# Reshaping a nanobody interface with SdhE

The surface this nanobody covered in its starting model was largely helical, a patch of methionine and leucine side chains bordered by polar residues and loops. It belonged to the FAD assembly factor SdhE from Candidatus Endolissoclinum faulkneri.

Target sequence: MTKALEARKKQLRYRSTHTGSKDTELILGQFANKHLESLGESDLDKYEHLLNIEHNLLYRLITNKKIPDKELDTSVLQMLRMLTLNCIK

Starting nanobody: EVQLQESGGGLVQAGGSLRLSCAASGSTFTPDLMGWYRQAPGKQREVVAVISSGGSAKYVDSVKGRFTISRDNAKNTVYLQMNSLKPEDTAVYYCNVYSRAGGPSLEWGKGTLVTVSS

A model of the two together, with the target as the first chain:
Amino acid sequence: MTKALEARKKQLRYRSTHTGSKDTELILGQFANKHLESLGESDLDKYEHLLNIEHNLLYRLITNKKIPDKELDTSVLQMLRMLTLNCIK
Amino acid sequence: EVQLQESGGGLVQAGGSLRLSCAASGSTFTPDLMGWYRQAPGKQREVVAVISSGGSAKYVDSVKGRFTISRDNAKNTVYLQMNSLKPEDTAVYYCNVYSRAGGPSLEWGKGTLVTVSS
């Protein structure tokens, strides 16, 4: 694993807990804490793409309030949607 | 490595009921979450219900009160009891399992067709 890849994962972990929304930070922080180190680079690309989305849209996607565009409908998003649904009351 | 097999789909009239089953085999551990998704013609796959290994069940709003998810951890099997079915429930239903052991994974079944006629 290159130093660039480790720096990337460290940055993504930080971004997962600093999204600007407490509900989103809880979900993404738990995902990153448990899974980020074991994601392949393709899945890291998909995860980073989700983190680049405007935070209100991201929240609606992970809370199942908006149907994702085809390019966003990835295994990573579907894992997040399952985890989010499991966390709500 | 995990293999998922759905059963119980079919044709039913609106207002009717169906029970779906899905057995997970080839796993050496109890999945953290099991769930049901559905995909209607021309639409993307959407989550319907999830259930934790502890039995805590959650549903999307469109099925609350009509669908019940349950699981049998000894059999690694998840069920979906679907009552008061509507034509808009017509879809291919997929079970899945989410597991953390050995790295995060989401495994899908092959799907079972549910058709609700008016």
């Amino acid at each position: 694993m290159t130093k660039a890849l480790e720096a990337r994962k460290k940055q993504l972990r930080y971004r997962s807990t600093h999204t600007g929304s407490k509900d989103t930070e809880l979900i993404l922080g738990q995902f990153a804490n448990k899974h980020l180190e074991s994601l392949g680079e393709s899945d890291l690309d998909k995860y980073e793409h989700l983190l680049n989305i405007e935070h209100n849209l991201l929240y609606r996607l992970i809370t199942n309030k908006k149907i994702p565009d085809k390019e966003l409908d990835t295994s990573v998003l579907q894992m997040l949607r399952m985890l989010t649904l499991n966390c709500i009351k | 490595e995990v293999q998922l097999q759905e059963s119980g789909g079919g044709l039913v009239q609106a207002g009717g009921s169906l029970r779906l089953s899905c057995a997970a085999s080839g796993s050496t551990f109890t999945p953290d979450l099991m769930g049901w998704y559905r995909q209607a013609p021309g639409k993307q796959r959407e989550v319907v219900a999830v259930i934790s290994s502890g039995g805590s069940a959650k549903y999307v709003d469109s099925v609350k009160g009509r669908f019940t998810i349950s699981r049998d951890n000894a059999k690694n099997t998840v069920y979906l009891q679907m009552n008061s079915l509507k034509p808009e429930d017509t879809a291919v239903y997929y079970c899945n399992v989410y597991s953390r052991a050995g790295g995060p994974s989401l495994e899908w079944g092959k799907g079972t067709l549910v058709t609700v006629s008016s």

Every structure and binding effect described here was computed, and none was measured. Residues are numbered sequentially along each chain, without an antibody numbering scheme. Each step altered the parent, meaning the best design up to that point, and was compared with it. All substitutions were in the binder.

## Step 1: V50T

Val50, in CDR2, rested against the target's Met82, Leu85 and Asn86. In the prediction, V50T seemed to hurt binding, and it was dropped. The variant had no reliable bound structure. Threonine has nearly the shape of valine, so the likely cost was a hydroxyl facing mostly nonpolar neighbors.

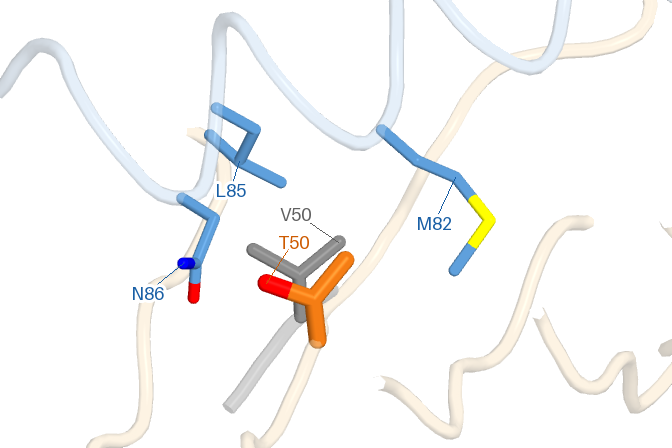
V50T beside target Met82, Leu85 and Asn86, with the old side chain in gray, the new one in orange and target residues in blue. Each close-up shows one of several predicted models, with close polar atoms joined by dashes; some don't hold up in repeat predictions, and the text doesn't count them.

## Step 2: R100H/L106Y

In CDR3, Arg100 touched the target's His35 and lay near the similarly charged Lys34, while Leu106 contacted target Gln78 and Met79. With R100H/L106Y, predicted binding came out far weaker, and the parent was kept. The model could not place this variant with confidence, and neither substitution could be blamed individually.

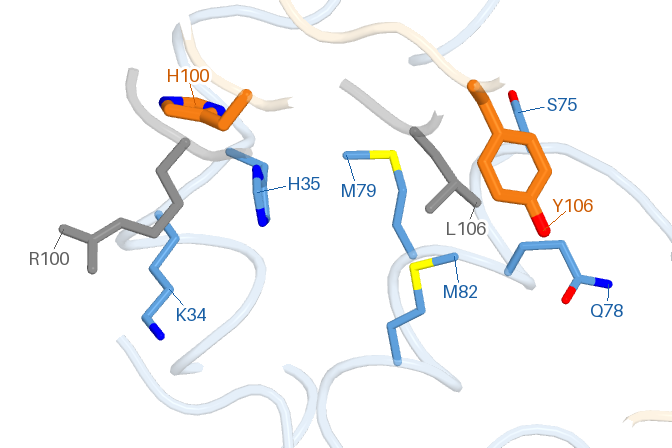
R100H/L106Y near target Lys34, His35, Gln78 and Met79.

## Step 3: L106W

Here Leu106 alone changed, at its site against target Gln78 and Met79. The L106W binder was predicted to be much looser than the parent and was set aside. No dependable complex emerged, perhaps because tryptophan's double ring was too large for the site.

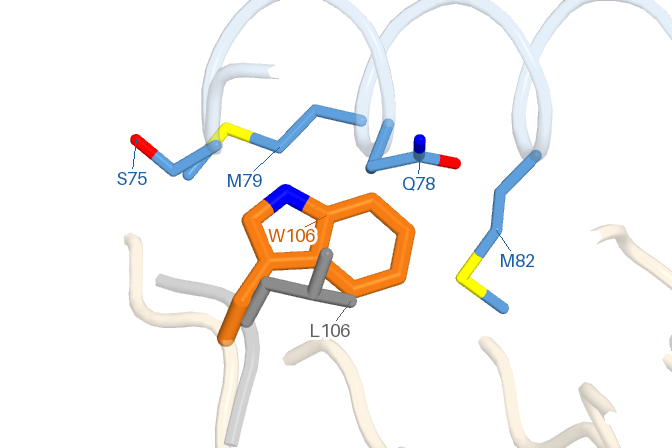
L106W overlaid on the parent's pose, near target Gln78 and Met79.

## Step 4: Y98G

Tyr98, in CDR3, hydrogen-bonded to the target's His35 and packed against it and against Met79, Met82 and Leu83. Relative to the parent, Y98G strongly disfavored complex formation in the model, so tyrosine stayed. The variant's placement was uncertain. Glycine presumably left a cavity where the ring had bridged separate stretches of the target.

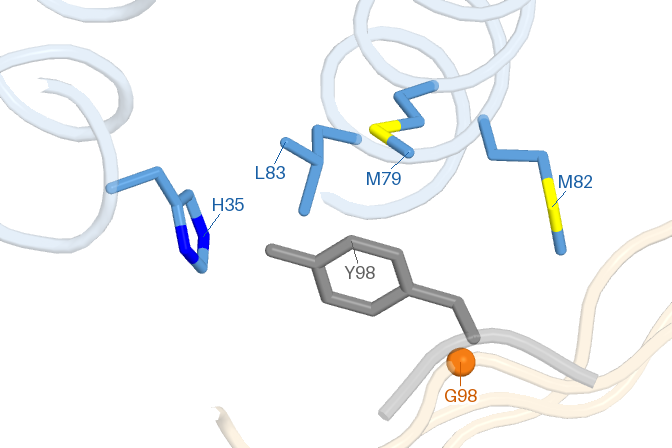
Y98G overlaid on the parent's pose, with target His35, Met79, Met82 and Leu83.

## Step 5: L106E

This step put a negative charge in place of Leu106, next to target Gln78 and Met79. L106E was predicted to give the target a far looser partner and was discarded. No trustworthy pose was found. Burying a carboxylate against methionine would shed its water with little compensation, a plausible cause.

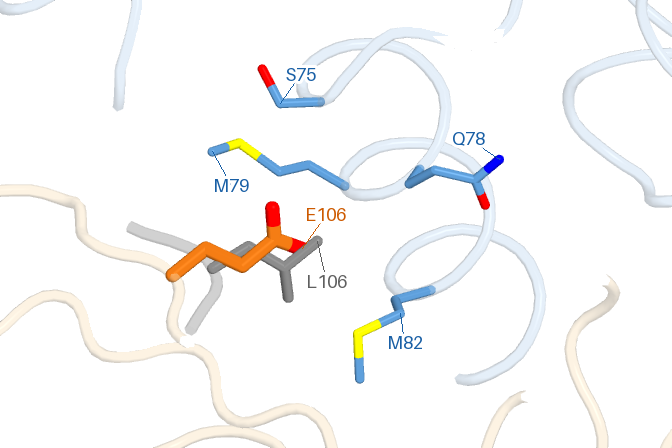
L106E overlaid on the parent's pose, beside target Gln78 and Met79.

## Step 6: S56Y

Ser56, in CDR2, only grazed the target's Asn86. S56Y appeared to hurt predicted binding badly, and serine was retained. The variant did not dock convincingly. So faint an original contact did not explain the loss, although the ring may have lacked room.

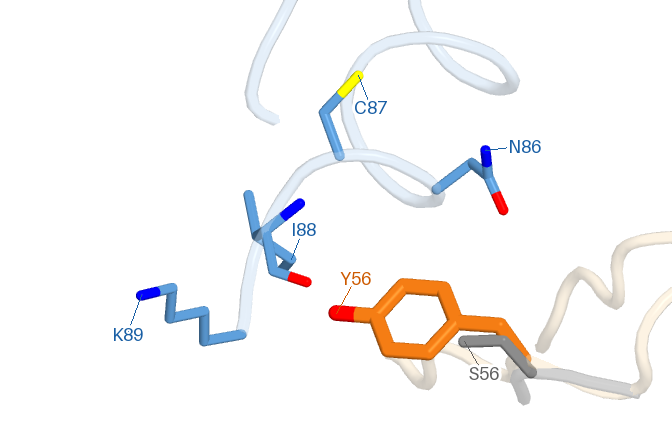
S56Y overlaid on the parent's pose, near target Asn86, Cys87, Ile88 and Lys89.

## Step 7: S99Q/R100Q

Ser99, in CDR3, had no persistent target contact, while Arg100 lay against the target's His35 with its positive charge close to Lys34. With S99Q/R100Q, computed binding came out stronger, and this variant became the parent.

Gln100 packed against both Lys34 and His35, whereas Gln99 still made no lasting contact. In the framework, Glu46 replaced Gln44 against target Ile67. Relief of charge repulsion was a reasonable explanation, but neither substitution was tested alone.

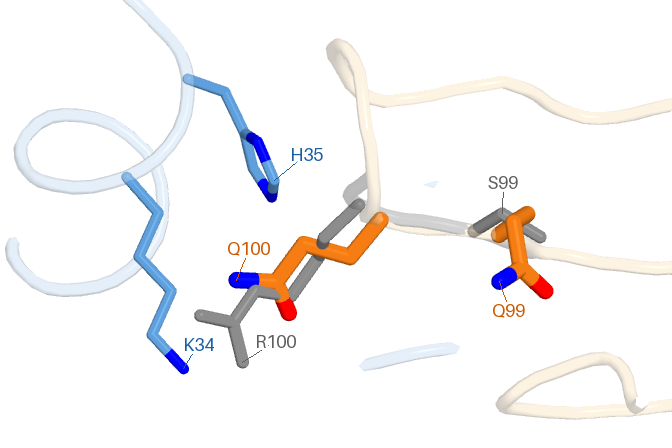
S99Q/R100Q with target Lys34 and His35.

## Step 8: G103Y

Gly103, in CDR3, just brushed the target's Ser38. The G103Y binder was predicted to be tighter than the parent and was carried forward.

Tyr103 packed against target Ser38 and Leu39 and hydrogen-bonded to Asp43 and the Gly40 backbone. Its ring and hydroxyl probably suited an edge offering both nonpolar surface and polar partners. The binder's Pro104 also reached Leu39. Framework contacts shifted: Gln44 left target Lys70 for Ile67 and the Pro68 backbone, Glu46 left Ile67, and Arg45 lost a salt bridge to target Asp73.

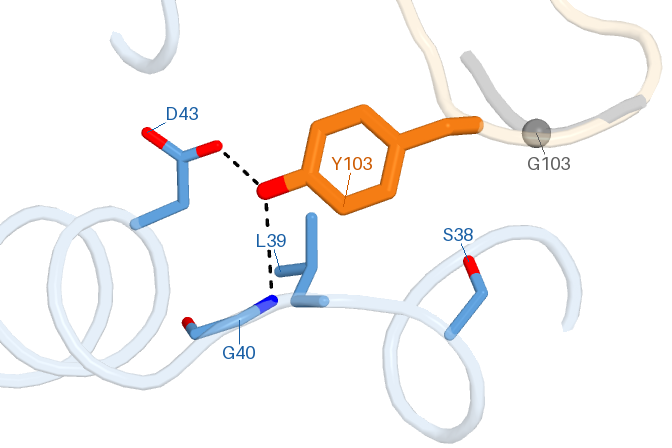
G103Y with target Ser38, Leu39, Gly40 and Asp43.

## Step 9: Y98N/L106N

Tyr98 hydrogen-bonded to the target's His35 and lay on Met79, Met82 and Leu83, and Leu106 met target Gln78 and Met79. Relative to the parent, Y98N/L106N heavily disfavored the modelled complex and was not kept. The binding geometry was unresolved. Small polar amides probably covered this greasy patch poorly, though their separate effects were unknown.

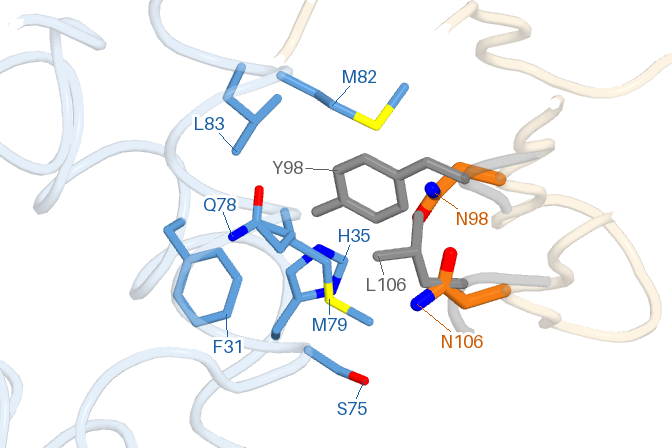
Y98N/L106N overlaid on the parent's pose, near target His35, Gln78, Met79, Met82 and Leu83.

## Step 10: P104G

Pro104, in CDR3, nestled against the target's His35, Leu39 and Met79. With P104G built in, the binder was expected to be a much looser partner, so proline remained. No credible bound arrangement was obtained. Glycine removed both a packing surface and a restraint on the loop, and either could have mattered.

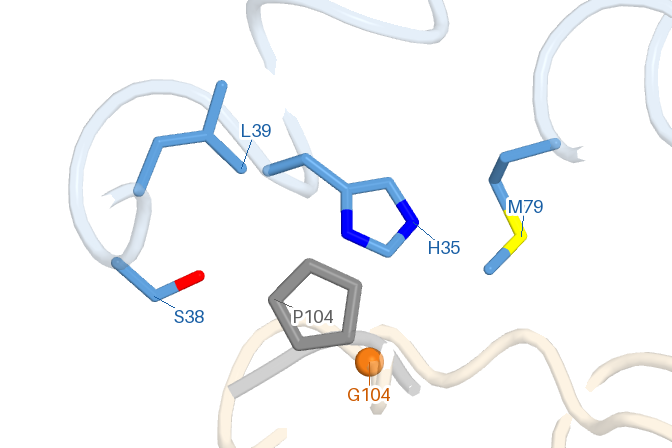
P104G with target His35, Ser38, Leu39 and Met79.

## Step 11: Y59G

Tyr59, in CDR2, made only glancing contact with the target's Leu85. Y59G seemed not to matter for predicted binding, and the parent stood. Gly59 still skimmed Leu85, and the backbone of the binder's Ser56 gained a hydrogen bond to target Asn86. The ring apparently contributed little to the interface.

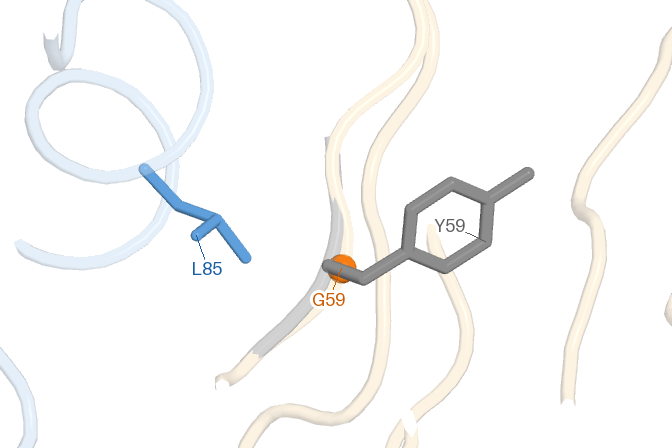
Y59G near target Leu85.

## Step 12: Y59R

The same Tyr59, on the fringe of target Leu85, was next replaced with arginine. With Y59R, computed binding came out about equal to the parent's, and the change was not adopted. Arg59 was just as peripheral, which probably explained why this position accepted such different side chains.

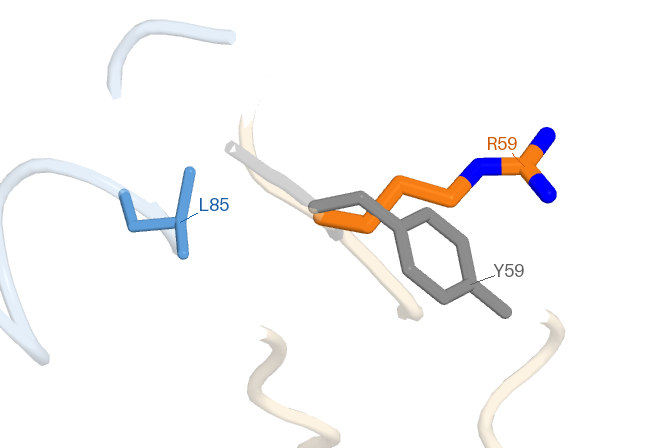
Y59R near target Leu85.

## Step 13: L33M

Leu33, in CDR1, leaned on the target's Met82 and Asn86. The L33M binder was predicted to be on par with the parent, which was retained. Met33 kept both contacts, and the binder's Tyr98 regained packing against target His35. A nonpolar side chain of similar volume seemed to do the same job.

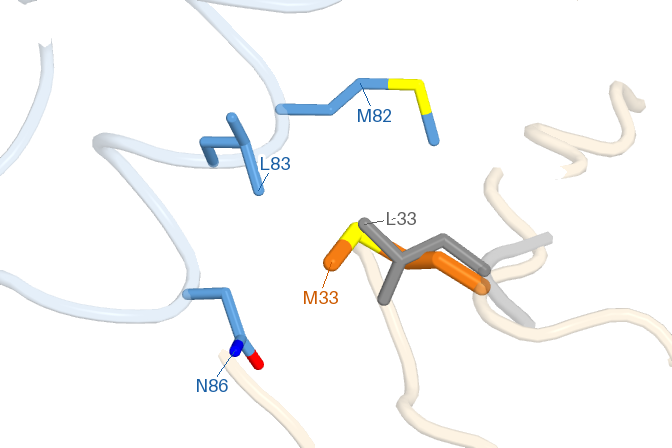
L33M with target Met82, Leu83 and Asn86.

## Step 14: L33S

Leu33, against target Met82 and Asn86, was now exchanged for serine. Relative to the parent, L33S sharply disfavored complex formation in the prediction and was dropped. Its pose could not be established. Unlike leucine or methionine, serine was probably too short and polar to cover Met82.

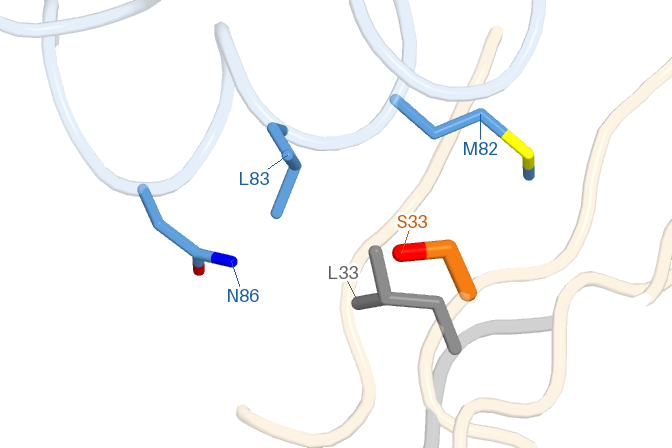
L33S with target Met82, Leu83 and Asn86.

## Step 15: V50M

Val50 still sat against the target's Met82, Leu85 and Asn86. V50M was expected to make the binder a far looser partner, and valine stayed. The model offered no firm placement. Together with the threonine result, this suggested a snug site requiring a side chain both compact and nonpolar.

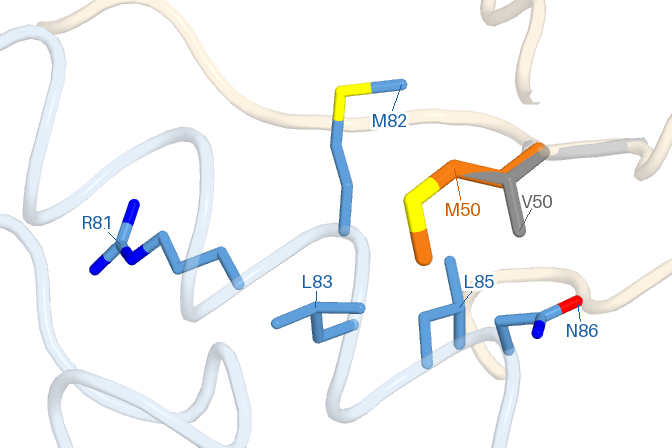
V50M overlaid on the parent's pose, near target Met82, Leu85 and Asn86.

## Step 16: L106F

Leu106 remained in contact with target Gln78 and Met79. L106F seemed to help predicted binding, and the variant became the parent.

Phe106 kept Met79, gave up Gln78 and reached target Asp43, Ser75 and Val76, while its backbone hydrogen-bonded to Ser75. Elsewhere, the binder's Leu33 gained Leu83, Val47 moved from Asn64 to Arg81, and the Arg45 backbone hydrogen-bonded to Gln78. Its Tyr37 lost a hydrogen bond to Gln78, and Asn96 left Met82.

Phenylalanine plausibly filled the site better than leucine, without tryptophan's bulk or tyrosine's hydroxyl. Those rings had been tried in an earlier parent, however, and tyrosine only alongside R100H.

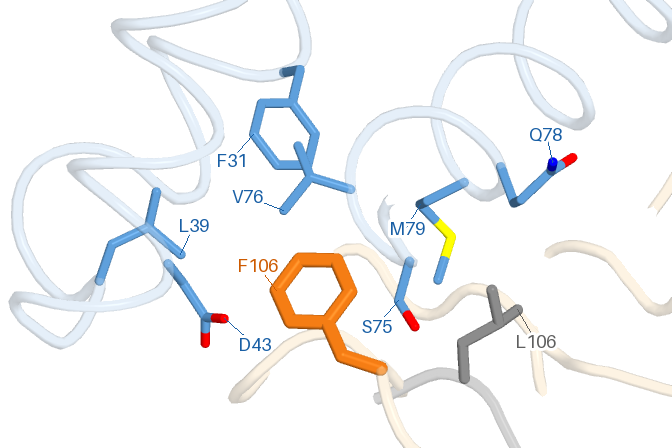
L106F with target Asp43, Ser75, Val76, Gln78 and Met79.

## Step 17: F106K

Phe106 lay among the target's Asp43, Ser75, Val76 and Met79, with its backbone bonded to Ser75. With F106K, predicted binding came out far weaker, and phenylalanine was kept. No well-defined complex resulted. Although Asp43 offered an opposite charge, lysine, like glutamate, was probably a poor match for the site's nonpolar part.

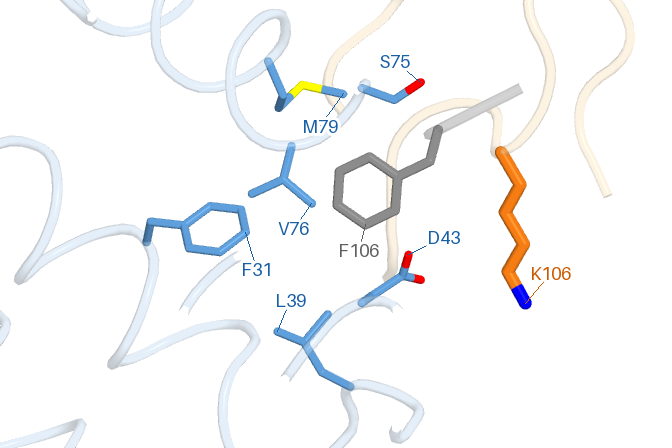
F106K overlaid on the parent's pose, near target Asp43, Ser75, Val76 and Met79.

## The resulting design

The best design carried S99Q/R100Q/G103Y/L106F, all in CDR3. It was predicted to bind far better than the starting nanobody, and its interface was modelled with confidence.

Final nanobody: EVQLQESGGGLVQAGGSLRLSCAASGSTFTPDLMGWYRQAPGKQREVVAVISSGGSAKYVDSVKGRFTISRDNAKNTVYLQMNSLKPEDTAVYYCNVYQQAGYPSFEWGKGTLVTVSS

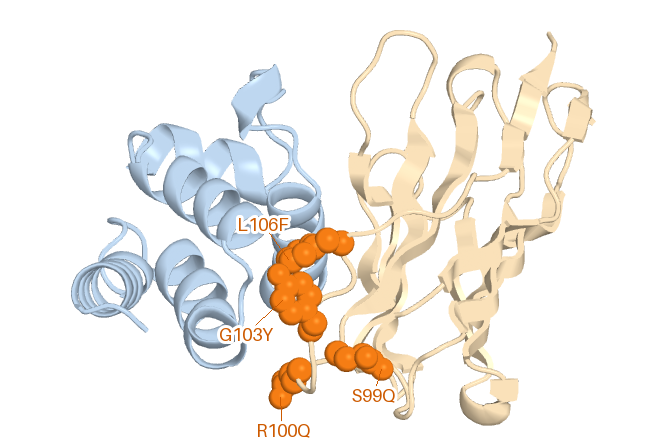
The whole final complex, with the target in pale blue, the binder in pale orange and side chains that differ from the start as orange spheres.

## What this target wants from a binder

The predictions favored close nonpolar coverage of the target's Met79, Met82, Leu83 and Leu85. In the binder, that meant leucine or methionine at 33, compact valine at 50, tyrosine at 98, proline at 104 and phenylalanine at 106. At the edge, they favored Tyr103 reaching toward target Gly40 and Asp43, and the Gln99/Gln100 pair, which removed a positive charge beside target Lys34.

The binder's Tyr37, Val47, Lys58 and Trp108 also contacted the target, and Asp61 formed a salt bridge with its Lys89, but these positions were never varied. Position 59 tolerated both glycine and arginine.

The models argued against charge or tryptophan at 106, a longer or more polar residue at 50, tyrosine at 56, and stripping the side chain down at 33, 98 or 104.